A serine at the start of a helix is the signature of an acyl carrier protein, marking where its phosphopantetheine arm attaches. The target here was such a protein from Lentzea, and a 93-residue minibinder was modelled against the face bearing that serine.

Target sequence: MSSPTSSLTEAVRGILGRTLPGGAAPADDEVPLRDLGLTSLRMVRVVVALREELGADLPDDLLRPETFHSVRTLVSAVRAATDGT

Starting binder: SPEADAEIRRELERFLDALERESEAAESPEELERVVVDNGERFKANVGPPIAESPEMRRLVKRLLRMIEAFKFPENRLSPEAVEKFARLIESL

All structures and effects described here came from computation, and none from experiment.

The binder's first and third helices lay over the target's Leu41, Val44 and Val47, with binder Phe71 beside target Ser40. Around this greasy centre, binder Asp17 and Glu20 paired with target Arg45, and Glu20 also with Arg42. Each mutant was compared with the incumbent, the best design up to that point.

## E20H and L64I

With E20H and L64I in place, the binder was predicted to underperform the incumbent. His20 still touched target Leu41 but lost the salt bridges to Arg42 and Arg45, while Ile64, in the third helix, traded target Val47 for Val48. Either replacement could have been responsible.

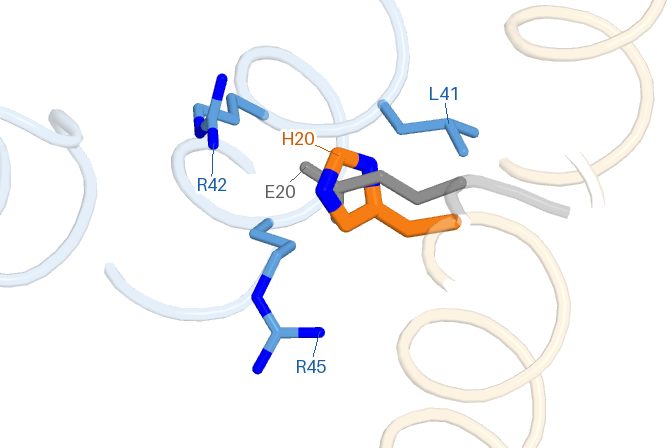
E20H beside target Leu41, Arg42 and Arg45, with the old side chain gray, the new one orange and target residues blue. Dashes in these pictures mark polar contacts in a single prediction; the description keeps to bonds found in a majority of the models.

## E20K and F71W

When E20K and F71W went in, predicted affinity fell sharply. No reliable bound structure emerged. Lysine may have been repelled by the target's arginines, or tryptophan may have crowded its Met43 and Pro65, but the two effects could not be separated.

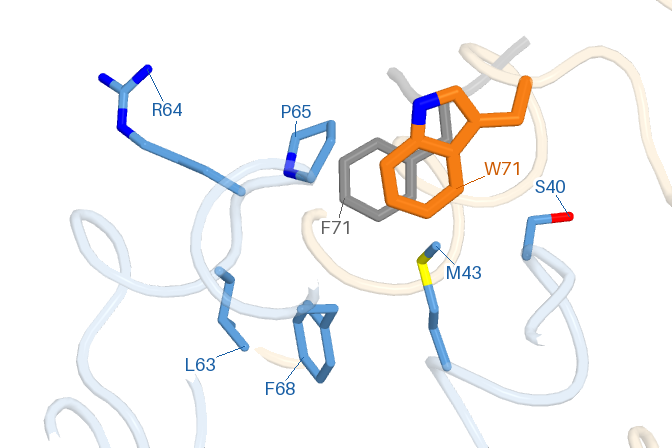
F71W with target Ser40, Met43, Leu63, Arg64, Pro65 and Phe68.

## E20W

Swapped in alone, E20W impaired predicted binding. The placement of the binder was again uncertain, so I can only suggest that the indole was too bulky for the space by target Leu41, Arg42 and Arg45.

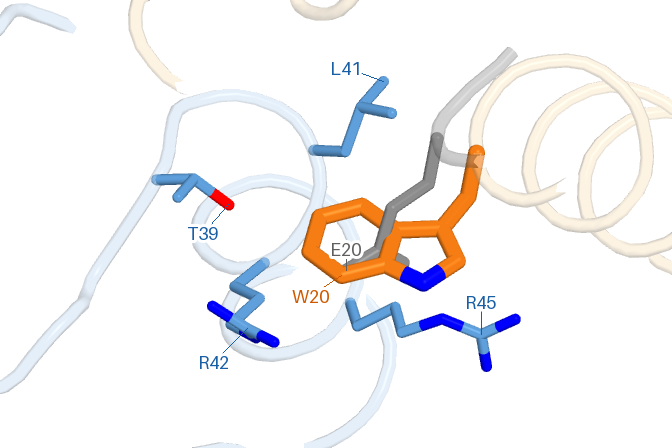
E20W with target Thr39, Leu41, Arg42 and Arg45.

## R9I and E75G

Introducing R9I and E75G increased predicted affinity, and this mutant became the incumbent. Position 9, in the first helix, gave up its salt bridge to target Glu52, but isoleucine still touched that residue and also reached Val48, plausibly extending the hydrophobic interface. The binder's loop residue Glu75 had only grazed target Thr39, and glycine made no lasting contact. This pair alone could not show which replacement mattered.

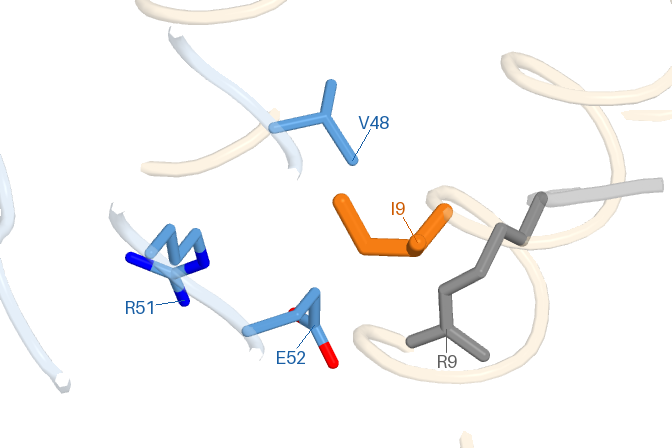
R9I with target Val48, Arg51 and Glu52.

## M57K

With M57K, the binder fell short of the incumbent in the prediction. Met57, in the third helix, had brushed target Arg51, whereas lysine found no stable partner. A positive charge near that arginine may have been unwelcome.

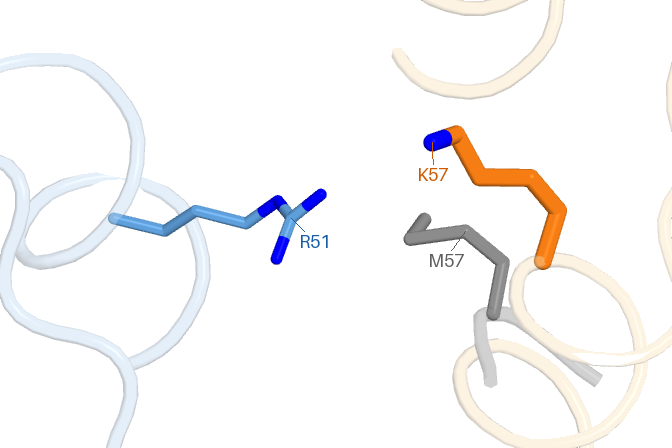
M57K with target Arg51.

## L19Y

When L19Y was put into the first helix, predicted affinity held, and the incumbent stayed. Tyrosine rested against target Leu41 as leucine had, so the larger ring apparently added little.

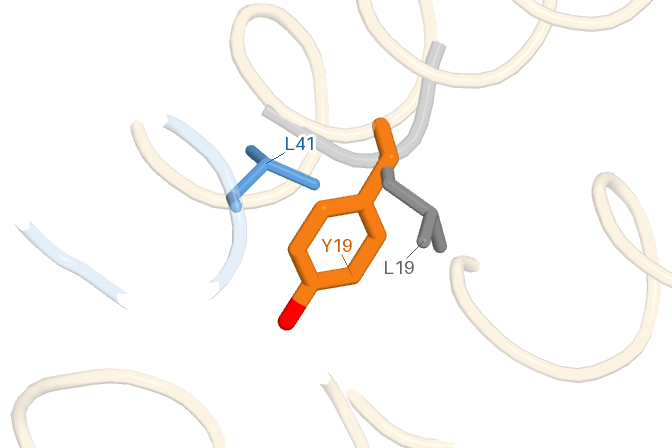
L19Y with target Leu41.

## K72G

The K72G replacement boosted predicted binding and was carried forward. Lys72, in the loop after the third helix, had made no consistent contact, but Gly72 formed a backbone hydrogen bond to target Ser40, while binder Phe71 lost touch with that serine. Glycine's flexibility probably let the main chain turn toward it.

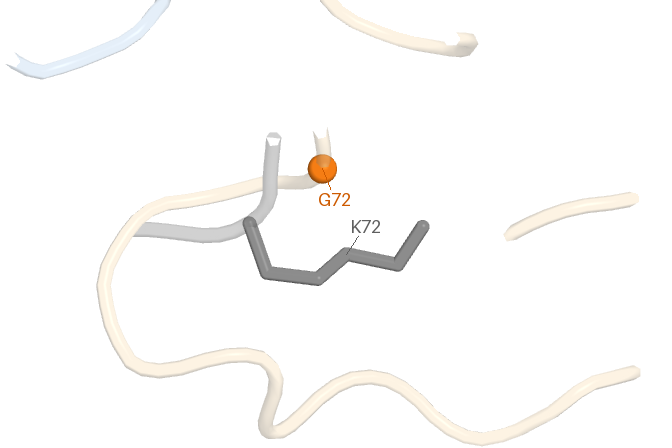
K72G, with no target residue near enough to be drawn.

## M57K on the Gly72 background

Introducing M57K into this newer incumbent decreased predicted affinity again. The light touch on target Arg51 disappeared as before, and contacts gained by binder Leu16 and Phe71 evidently did not compensate.

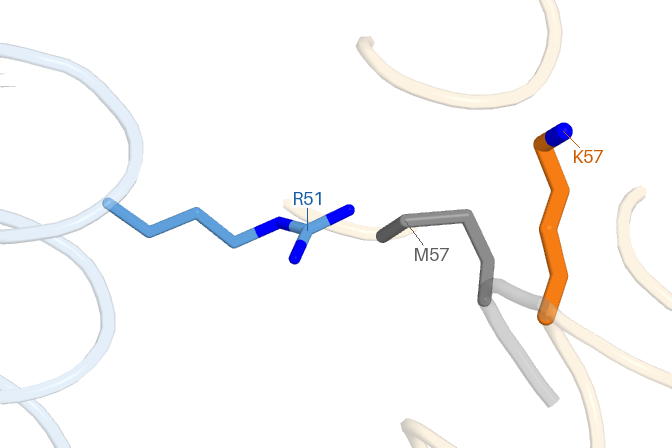
M57K beside target Arg51.

## I9R

With I9R restoring the original arginine, the binder was computed to underperform the incumbent. The salt bridge to target Glu52 returned, but the contact with Val48 went. This reversion isolated position 9 and suggested that covering the valine was worth more than an exposed ion pair.

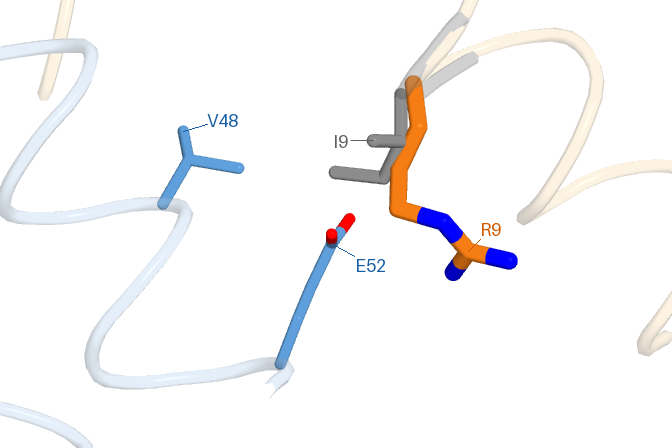
I9R with target Val48 and Glu52.

## R63A

When R63A went into the third helix, predicted affinity rose, giving a new incumbent. Arg63 had formed a salt bridge with target Asp60, which alanine hardly reached. However, binder Leu64 now met target Leu63, and binder Met67 met target Arg64. Removing the long side chain may have let the helix settle more snugly.

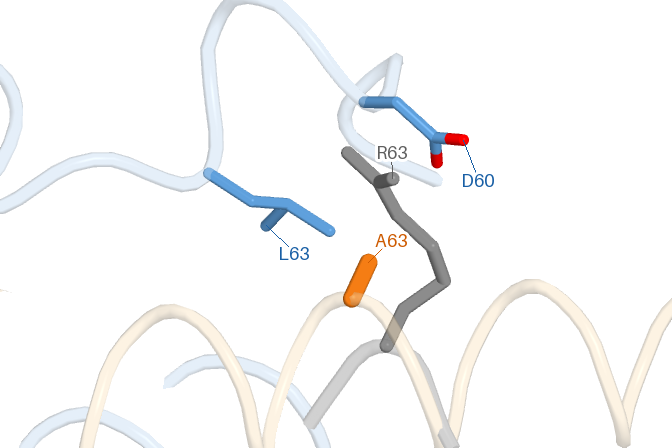
R63A with target Asp60 and Leu63.

## I68L

Swapped into the third helix, I68L weakened modelled binding. Ile68 had touched target Ser40, Leu41 and Val44. Leucine gained a backbone hydrogen bond to Ser40 but lost Val44, and binder Gly72 lost its own bond to the serine. The shape of the side chain seemed to matter as well as its greasiness.

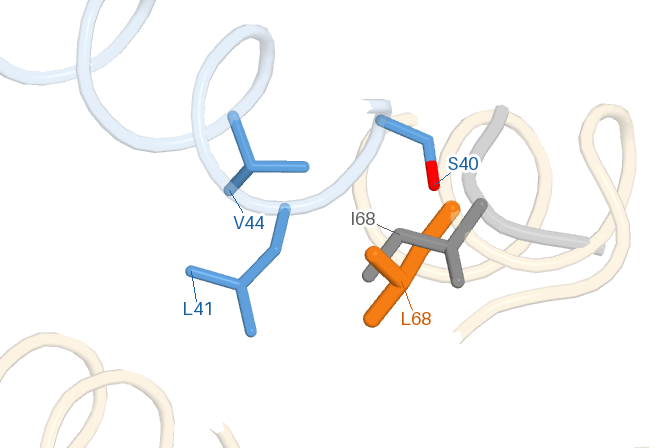
I68L with target Ser40, Leu41 and Val44.

## E13P

Introducing E13P greatly decreased predicted affinity. Glu13 had only skimmed target Arg45 and Val48, so the loss of those contacts hardly explains it. More likely, proline, which lacks an amide hydrogen, distorted the binder's first helix.

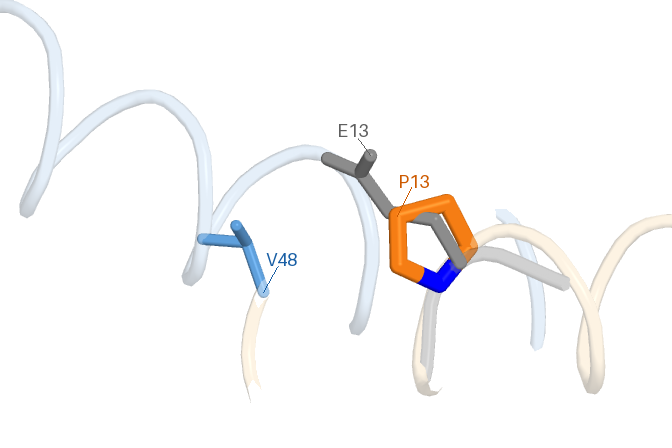
E13P with target Val48.

## L64V and P74A

With L64V and P74A, the binder was predicted to fall far below the incumbent. The shorter Val64 kept target Val44 and Val47 but no longer reached Leu63. In the loop, Ala74 lost the proline's contacts with target Thr39 and Leu41. Both thinned the packing, and neither could be blamed alone.

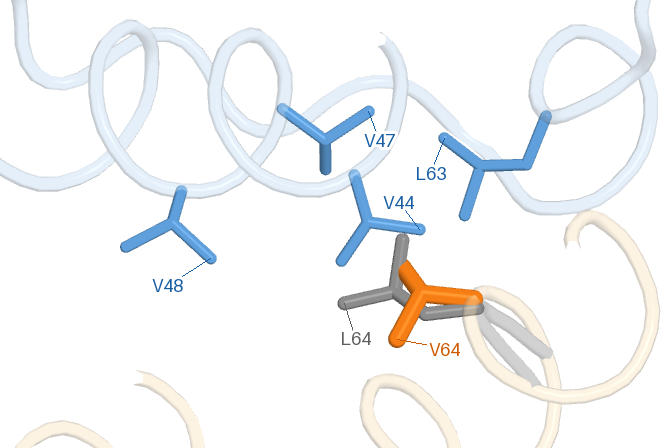
L64V with target Val44, Val47, Val48 and Leu63.

## I68E

When I68E was put in, predicted affinity dropped steeply. Glutamate hydrogen-bonded to target Ser40 but abandoned Leu41 and Val44, and binder Asp17 and Glu20 lost their salt bridges to target Arg45. A charge in the hydrophobic centre probably unsettled the wider interface.

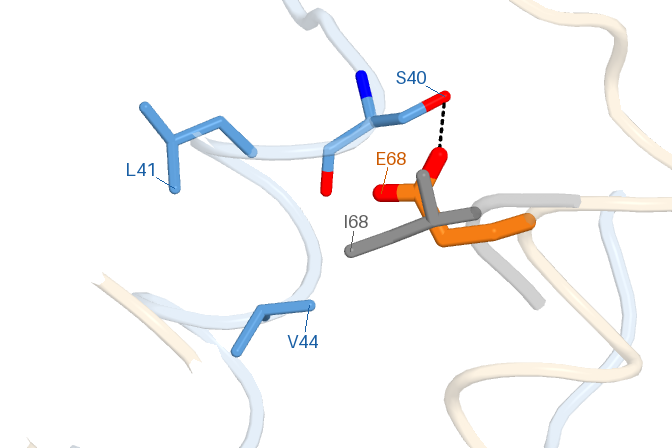
I68E with target Ser40, Leu41 and Val44.

## E20L

The E20L replacement left predicted binding about the same and was not kept. The salt bridges to target Arg42 and Arg45 vanished, but leucine lay against both arginines and Leu41. Nonpolar contact apparently made up for the ion pairs, so position 20 did not strictly need a charge.

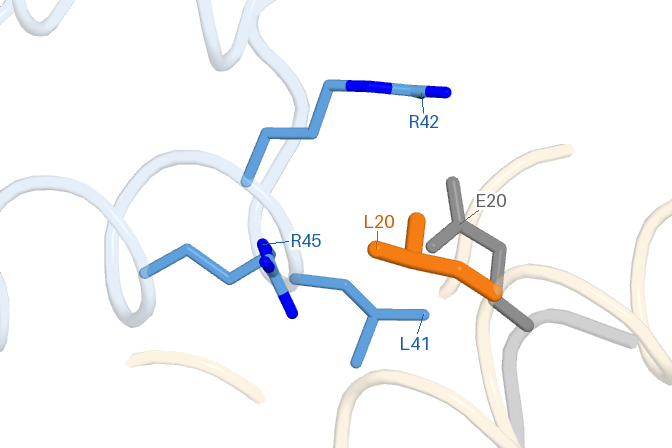
E20L with target Leu41, Arg42 and Arg45.

## L16T and E20D

Introducing L16T and E20D lowered predicted affinity. Thr16 touched target Leu41 and Val44 but lost the leucine's packing and backbone hydrogen bond with Arg45. The shorter Asp20 kept only the salt bridge to target Arg42. Both withdrew from Arg45, a plausible cause, though their shares were unresolved.

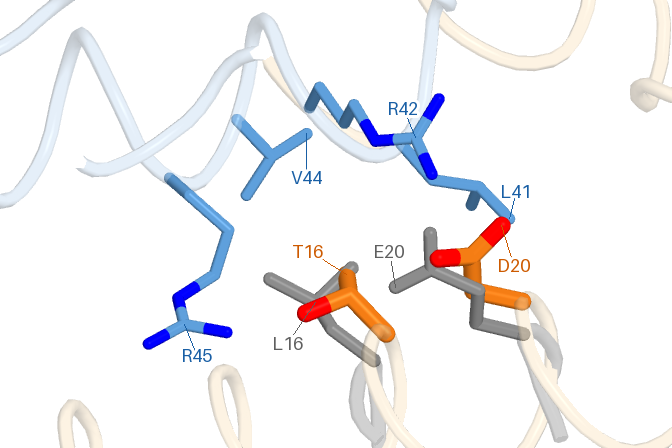
L16T and E20D with target Leu41, Arg42, Val44 and Arg45.

## L19Y on the Ala63 background

With L19Y in this later background, the binder again roughly matched the incumbent in the prediction, and leucine stayed. Tyrosine still covered target Leu41. Binder Leu12 and Leu16 gained hydrophobic contacts, perhaps offsetting the loss of Glu20's salt bridge to target Arg42.

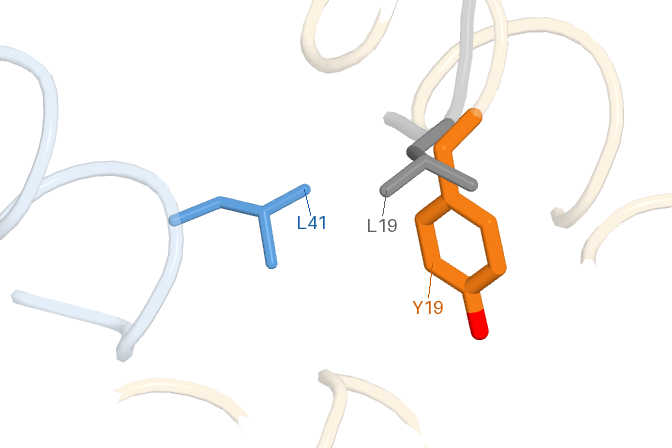
L19Y beside target Leu41.

## F71G

When F71G went into the end of the third helix, predicted affinity rose, and the replacement was kept. The ring had lain against target Arg34, Ser40, Met43 and Pro65. Glycine gave up that packing but made a backbone hydrogen bond to Arg34, while binder Met67 reached target Pro65 and binder Leu16 reached target Leu41. For all its contacts, the ring may have been preventing a closer fit.

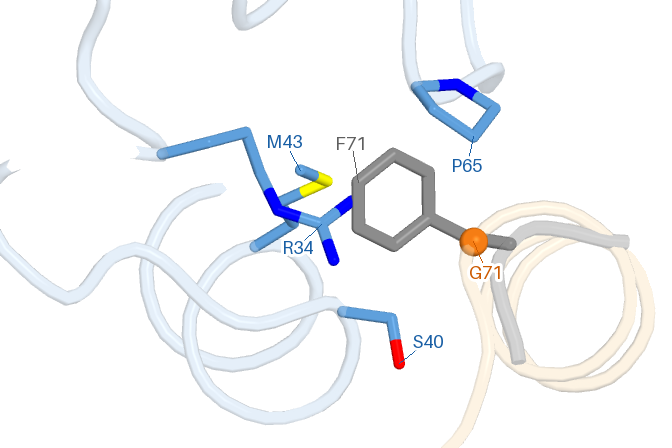
F71G with target Arg34, Ser40, Met43 and Pro65.

## What the target wants

That last mutant was the best overall, carrying R9I, R63A, F71G, K72G and E75G. It was predicted to bind far better than the starting design, with a confidently modelled interface.

Final binder: SPEADAEIIRELERFLDALERESEAAESPEELERVVVDNGERFKANVGPPIAESPEMRRLVKALLRMIEAGGFPGNRLSPEAVEKFARLIESL

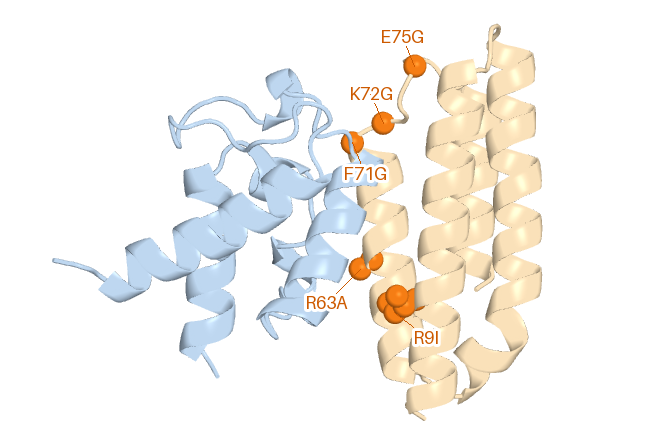
The final complex, with the target pale blue, the binder pale orange and side chains that differ from the start as orange spheres.

The predictions favored a hydrophobic core over the target's Leu41, Val44 and Val47, supplied by binder Leu16, Leu64, Met67 and Ile68, with Met67 also spanning target Met43, Pro65 and Phe68. Binder Ile9 extended this to target Val48, Leu60 lay against target Arg51, and Pro74 covered target Thr39 and Leu41. Binder Asp17 and Glu20 suited the target's Arg45 and Arg42, although leucine served about equally at position 20, as tyrosine did at 19.

Elsewhere the predictions favored small residues in the binder: alanine at 63, and glycines at 71 and 72, whose backbones bonded to target Arg34 and Ser40. They disfavored arginine at 9 and 63 despite its salt bridges, lysine at 57, tryptophan at 20, leucine at 68 and, most strongly among single replacements, glutamate at 68 or proline within the first helix at 13.